Student: The target is a Flavobacteriia ribonuclease P protein component, or possibly one domain of it: MRFTLGKETKLKSKKSIELLFTEGSSIRKGPIRCVYNLINMDQPHKIGVSVSKRFFKKAPDRNRIKRLLREAYRLNQHDLITPEGKSIEMMFLFQSPKMPEFETVQQLIKKLIIELNKQHQQLED

The starting binder is: DEEERRKLYSKKGKEVLSLLDYSKSEDKVLATLEEKFKEIFGDDDSEMAKTMFIVLEHFVMYIFDNQ

Predicted complex (target, then binder):
Amino acid sequence: MRFTLGKETKLKSKKSIELLFTEGSSIRKGPIRCVYNLINMDQPHKIGVSVSKRFFKKAPDRNRIKRLLREAYRLNQHDLITPEGKSIEMMFLFQSPKMPEFETVQQLIKKLIIELNKQHQQLED
Amino acid sequence: DEEERRKLYSKKGKEVLSLLDYSKSEDKVLATLEEKFKEIFGDDDSEMAKTMFIVLEHFVMYIFDNQ
């Protein structure tokens, strides 16, 4: 298995995931929504991806989009700014009937990271 | 206020999830999610309610994908 998002970065428990989804903050850029929480612990960021079964009934199509989301994040995660002593739990959710191009996914992920940074920067100032 | 409204929607979202039976198939659980969401959120068509449904739907799918 080769990727920069190790298994220890995966969200762990059903309850922890439930809390992220029900209590987390939400931002959206086009068909991609990010649900996230800041955690008061200096640890690796945790990331998940999900694709709407409502729009993509076939698992191979959903898996392709999940791979696009993960790769776009992996290539751009260095631009994510985290307040000192904290980490982020986040889920990227894809909701559109159109199979996306990687370039589109990457641009949207970049925009989401910029928005995340703005939220955190206001707290630091 | 907006924080109080977010807390209310979080509480309602957790209530919907508490009524799901994950021993059933994903399709059946997703159908139950929609039914219970309508029961608890009623005719609420606000952006916050629509967002909560989207998020809960993805939560269910994520749980099944990671069993």
């Amino acid at each position: 298995m080769r990727f920069t998002l190790g298994k220890e970065t995966k969200l762990k428990s059903k309850k922890s995931i439930e809390l992220l989804f029900t209590e987390g903050s939400s931002i959206r850029k086009g068909p991609i929504r990010c649900v996230y929480n800041l955690i008061n612990m200096d640890q690796p960021h945790k990331i998940g991806v999900s694709v709407s079964k409502r729009f993509f009934k076939k698992a191979p199509d959903r898996n392709r989009i999940k791979r696009l989301l993960r790769e776009a994040y992996r290539l751009n995660q260095h631009d994510l700014i985290t307040p000192e002593g904290k980490s982020i739990e986040m889920m990227f959710l894809f909701q559109s009937p159109k199979m996306p191009e990687f370039e589109t996914v990457q641009q949207l992920i970049k925009k989401l990271i910029i928005e995340l940074n703005k939220q955190h920067q206001q707290l630091e100032d | 206020d907006e924080e109080e409204r977010r807390k209310l929607y979080s509480k309602k979202g957790k209530e919907v999830l508490s009524l799901l039976d994950y021993s059933k198939s994903e399709d059946k659980v997703l159908a139950t999610l929609e039914e219970k969401f309508k029961e608890i959120f009623g005719d609420d068509d606000s952006e916050m309610a629509k967002t909560m449904f989207i998020v809960l739907e993805h939560f269910v799918m994520y749980i099944f994908d990671n069993q």

How does it sit?

Tutor: Every structure here is computed, and each verdict on binding comes from a prediction about the interface, not a measurement. The minibinder's third helix supplies most contacts: its H58, F59 and Y62 lie across a surface that includes target I17, F21, M91 and L93. Its first helix meets target E18, T22 and E23, while acidic binder residues pair with target K53, R54 and K66. We compare each trial with the reference, the best design so far.

Student: What happens with M52F and V55G together?

Tutor: The pair ranks better and becomes the reference. Binder F52 rests against target T22, which methionine only grazed, while G55 gives up most of valine's contact with target F21. Binder H58 now reaches that ring, and binder Y62 hydrogen-bonds to the backbone of target L11. The helix may settle more snugly, but neither substitution can be credited alone.

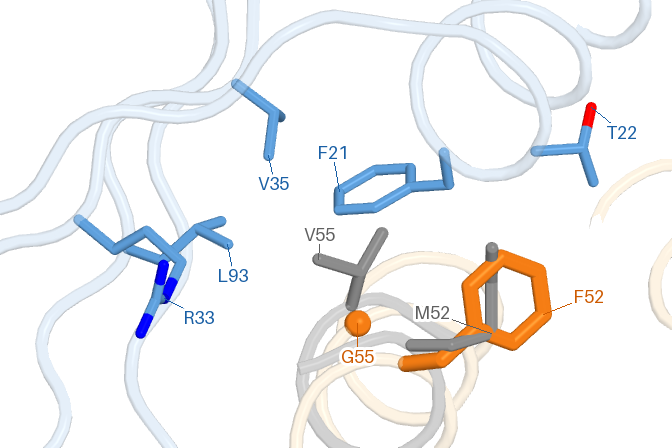
M52F and V55G near target F21, T22, R33, V35 and L93, with old side chains gray, new ones orange and target residues blue. Here and below, any dashes link polar atoms that lie close in one sampled model; the text counts only contacts that most of the models share.

Student: And E57D, in the same helix?

Tutor: It scores below the reference. Aspartate keeps the salt bridge to target R54, and binder E34 adds another, so the contacts don't explain the drop. Aspartate's shorter reach or poorer helix propensity might.

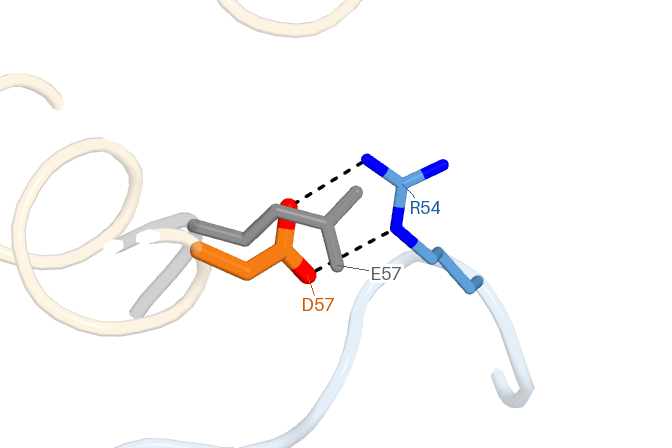
E57D beside target R54.

Student: What about S10G, in the first helix?

Tutor: It ranks about the same, so serine stays. In this reference serine only brushes target T22 and E23, and glycine still brushes T22, so little seems to be lost.

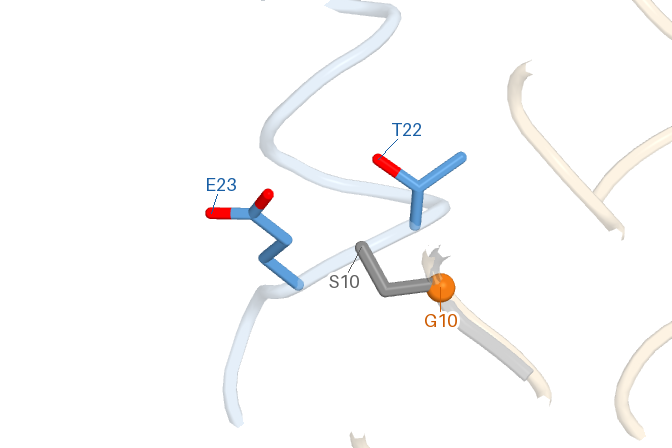
S10G near target T22 and E23.

Student: How does K14E fare?

Tutor: It is expected to be a weaker binder. The binder's lysine lay against target T22 and E23, forming a salt bridge with the latter. Glutamate loses this and brings negative charge close to target E18 and E23, probably replacing attraction with repulsion.

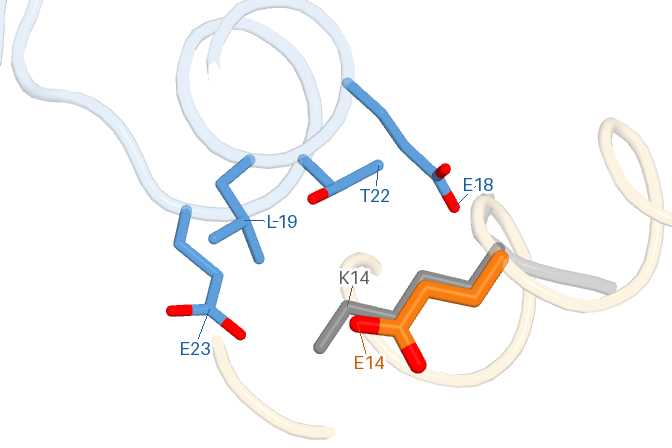
K14E among target E18, L19, T22 and E23.

Student: And S10K?

Tutor: That ranks worse. Lysine makes fuller contact with target E23 than serine did, but forms no salt bridge, and binder M61 loses touch with target S52. A longer side chain may shift how the binder sits.

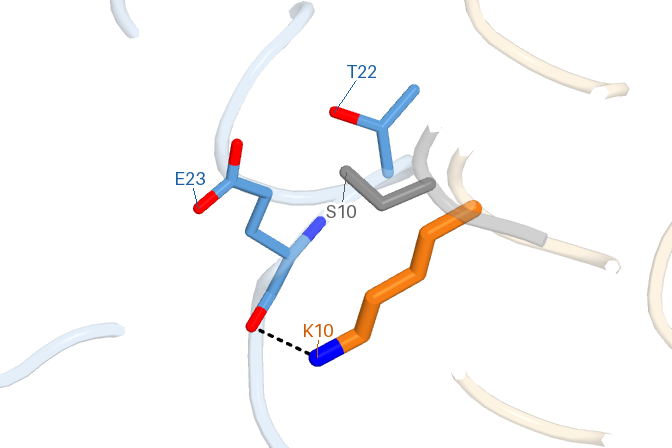
S10K beside target T22 and E23.

Student: What does I63K do, in the third helix?

Tutor: It is predicted to bind more weakly. Isoleucine lay against target K14, whereas lysine sets a like charge beside it. Binder Y22 and F59 also lose that target residue, consistent with repulsion disturbing the patch.

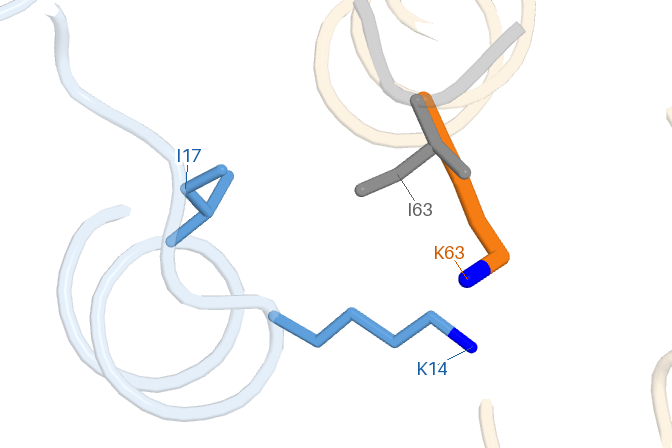
I63K near target K14 and I17.

Student: What about R6M?

Tutor: It scores level with the reference and isn't kept. Neither side chain makes lasting contact with the target from this spot in the first helix.

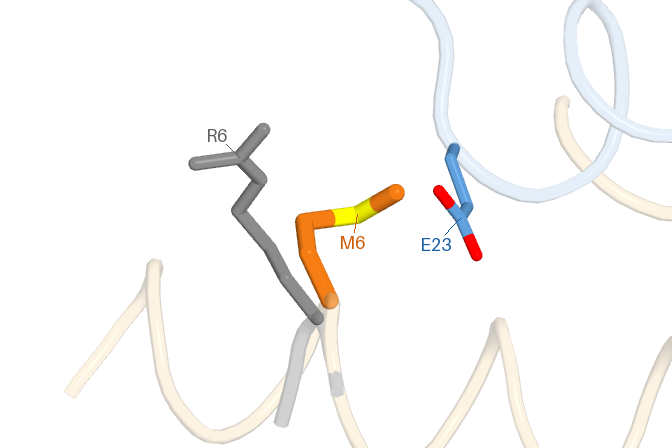
R6M with target E23.

Student: And E57Y?

Tutor: The design ranks worse. Tyrosine leans on target R54 but cannot replace glutamate's salt bridge, and binder H58 loses a hydrogen bond to target Q95. Touching the arginine apparently counts for less than pairing with its charge.

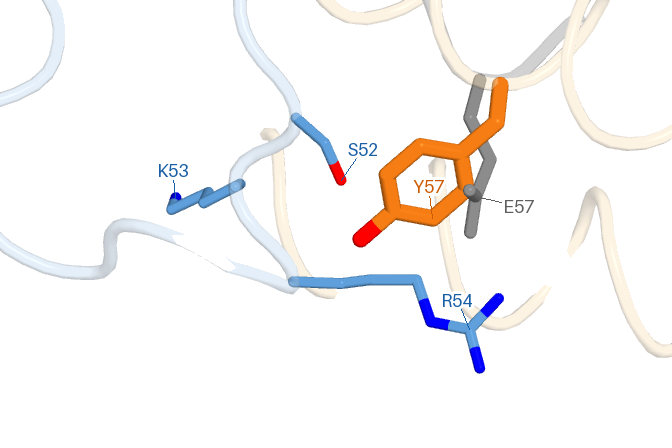
E57Y near target S52, K53 and R54.

Student: How do S10Q and D27E do together?

Tutor: They score below the reference. Glutamine presses on target E23, while in the binder's second helix E27 loses aspartate's salt bridge to target K53. Binder F59 also parts from target K14. Either substitution could be responsible.

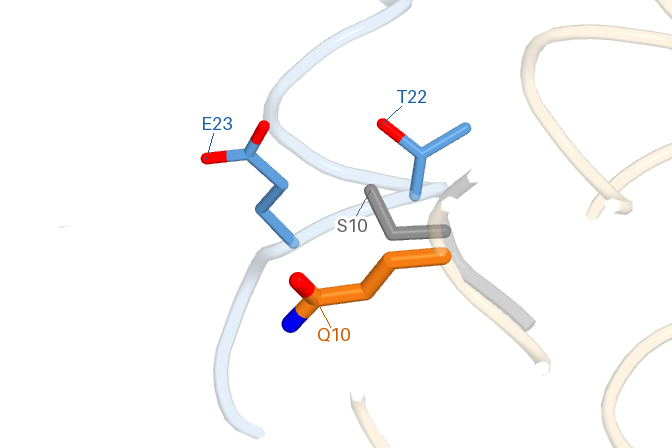
S10Q beside target T22 and E23.

Student: And S10L alone?

Tutor: It ranks far worse. Leucine contacts target T22 and E23, yet binder F52 loses target T22 and binder F59 loses target K14. With glycine tolerated and lysine and leucine penalized, I infer that bulk here displaces more useful contacts.

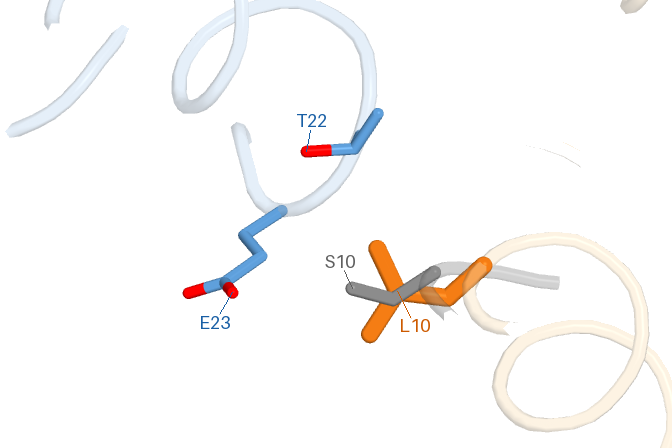
S10L beside target T22 and E23.

Student: What comes of F53P?

Tutor: A weaker binder is expected. Phenylalanine only skimmed target R54, and proline has no stable contact. That small loss explains little; more likely, proline, lacking a backbone amide hydrogen, distorts the third helix.

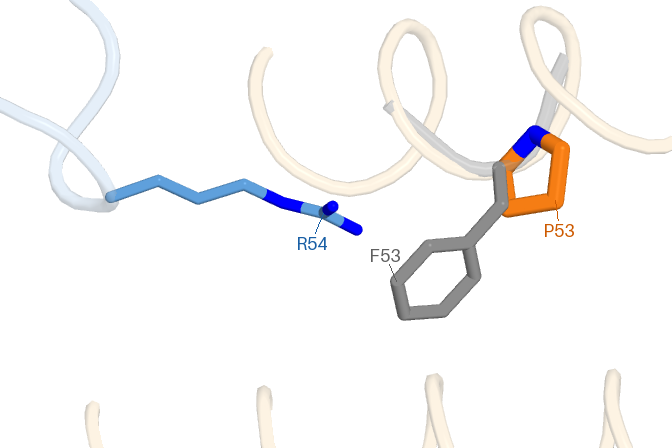
F53P near target R54.

Student: What about M61E, further along that helix?

Tutor: It is predicted to bind more tightly, and becomes the reference. Methionine lay against target S52 and K53. Glutamate keeps the K53 contact and hydrogen-bonds to its backbone. A carboxylate plausibly suits this positively charged loop, with its exposed backbone, better than a greasy side chain.

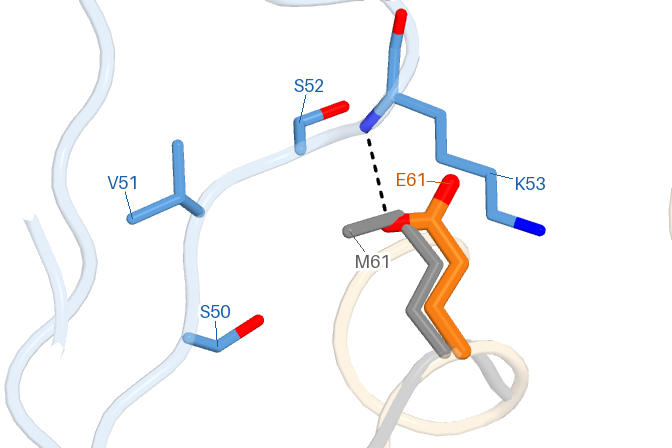
M61E beside target S50, V51, S52 and K53.

Student: And D1S?

Tutor: The ranking is essentially unchanged, so the reference stands. Neither residue engages the target from the binder's tip. Binder E57 gains some contact with target R54, without evident benefit.

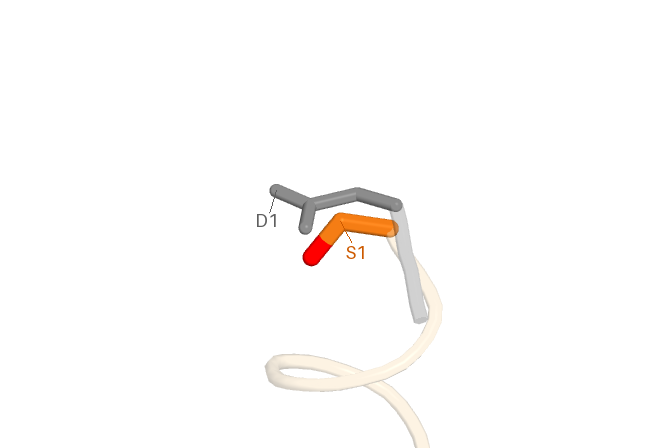
D1S, with no target residue close enough to draw.

Student: What if F53W is combined with E57Y?

Tutor: The combination scores below the reference. Tryptophan, like phenylalanine, scarcely reaches target R54, and tyrosine again trades the salt bridge for simple contact. Binder E61 also shifts from target K53 to S52. The earlier E57Y result makes tyrosine a likely contributor, but tryptophan's effect isn't isolated.

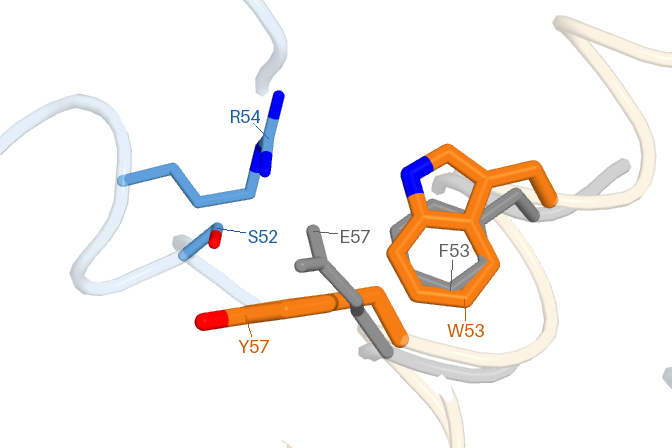
F53W and E57Y near target S52 and R54.

Student: How about L17R, in the first helix?

Tutor: It scores far below the reference. Arginine keeps leucine's contact with target E18 and adds a salt bridge. However, binder S10 loses the hydrogen bond it makes in this reference to the target T22 backbone, and binder K14 no longer nestles against target T22 and E23. The new pairing seems to cost the helix its seating.

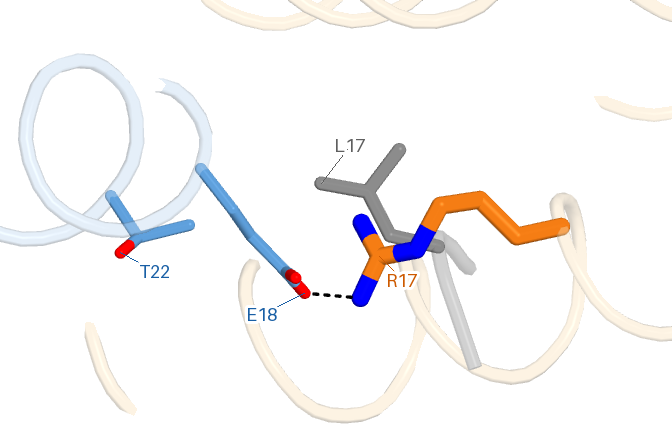
L17R near target E18 and T22.

Student: And F53Y with E57G?

Tutor: Predicted binding is weaker. Neither new residue holds on to the target, so phenylalanine's faint touch and glutamate's salt bridge to target R54 both go. Glycine may also loosen the helix, though these effects can't be separated.

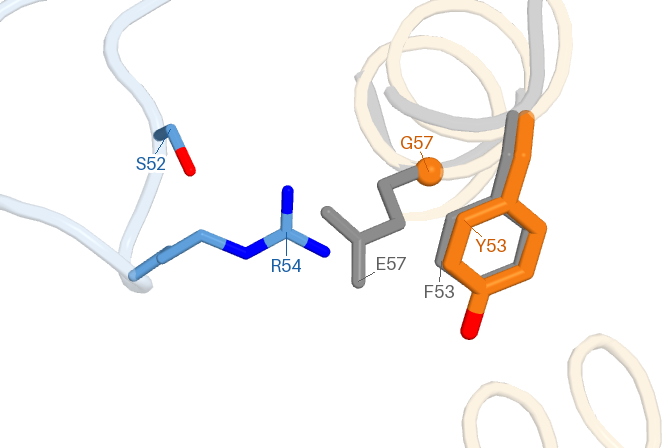
F53Y and E57G near target S52 and R54.

Student: What does N66E do, near the binder's C-terminus?

Tutor: It ranks alongside the reference and isn't carried forward. Asparagine's hydrogen bond to target K10 gives way to salt bridges with target K10 and R70. Exposed charge pairs often gain little, because water already solvates them well, which may apply here.

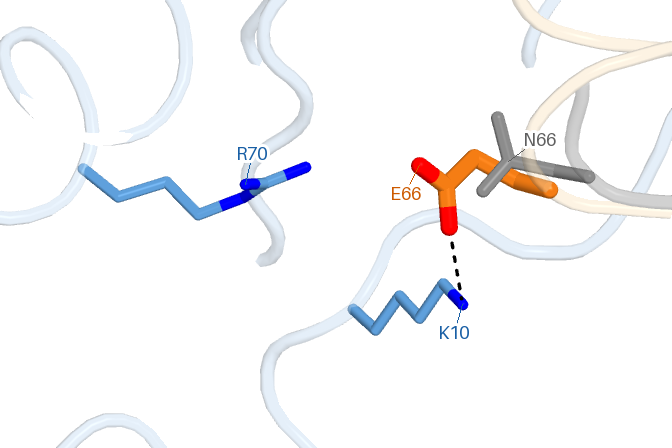
N66E with target K10 and R70.

Student: And F59A?

Tutor: It scores above the reference and replaces it. Phenylalanine touched target I17, E18 and F21. Alanine keeps only F21, but binder I63 now reaches target I17. Perhaps the large ring crowded the interface, and removing it lets its neighbors fit better.

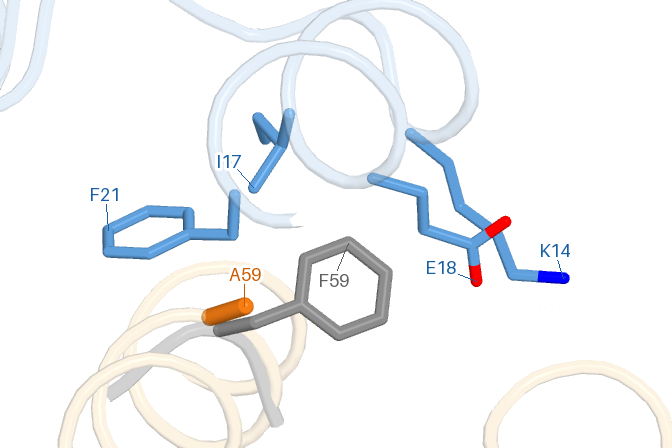
F59A among target K14, I17, E18 and F21.

Student: Which design is best overall?

Tutor: The one carrying M52F, V55G, F59A and M61E, which ranks far better than the start and has a confidently predicted interface: DEEERRKLYSKKGKEVLSLLDYSKSEDKVLATLEEKFKEIFGDDDSEMAKTFFIGLEHAVEYIFDNQ

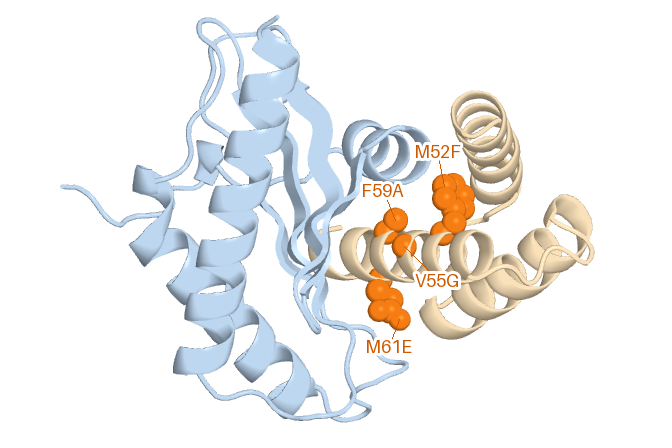
The final complex, with the target pale blue, the binder pale orange and side chains that differ from the start as orange spheres.

Student: So what does this target want from a binder?

Tutor: The predictions favor a closely fitted third helix. Binder H58 hydrogen-bonds to target S50 and Q95, and binder Y62 covers target I17 and M91 while bonding to the L11 backbone, though neither binder position was varied. Around them, the preference is for alanine at 59, nonpolar isoleucine at 63, and phenylalanine at 52 together with glycine at 55.

Glutamates at binder 57 and 61 suit the target's K53–R54 loop, although the final model retains E61's contact without its hydrogen bond. Binder E26 and D65 pair with target K53 and K66. Against target E18, T22 and E23, the first helix does best with a small residue at 10, lysine at 14 and leucine at 17.

The predictions disfavor like charges facing each other, bulk at binder 10, proline in the third helix, and shortening or neutralizing binder E57. An added salt bridge is no guarantee of improvement, especially when neighboring contacts are lost.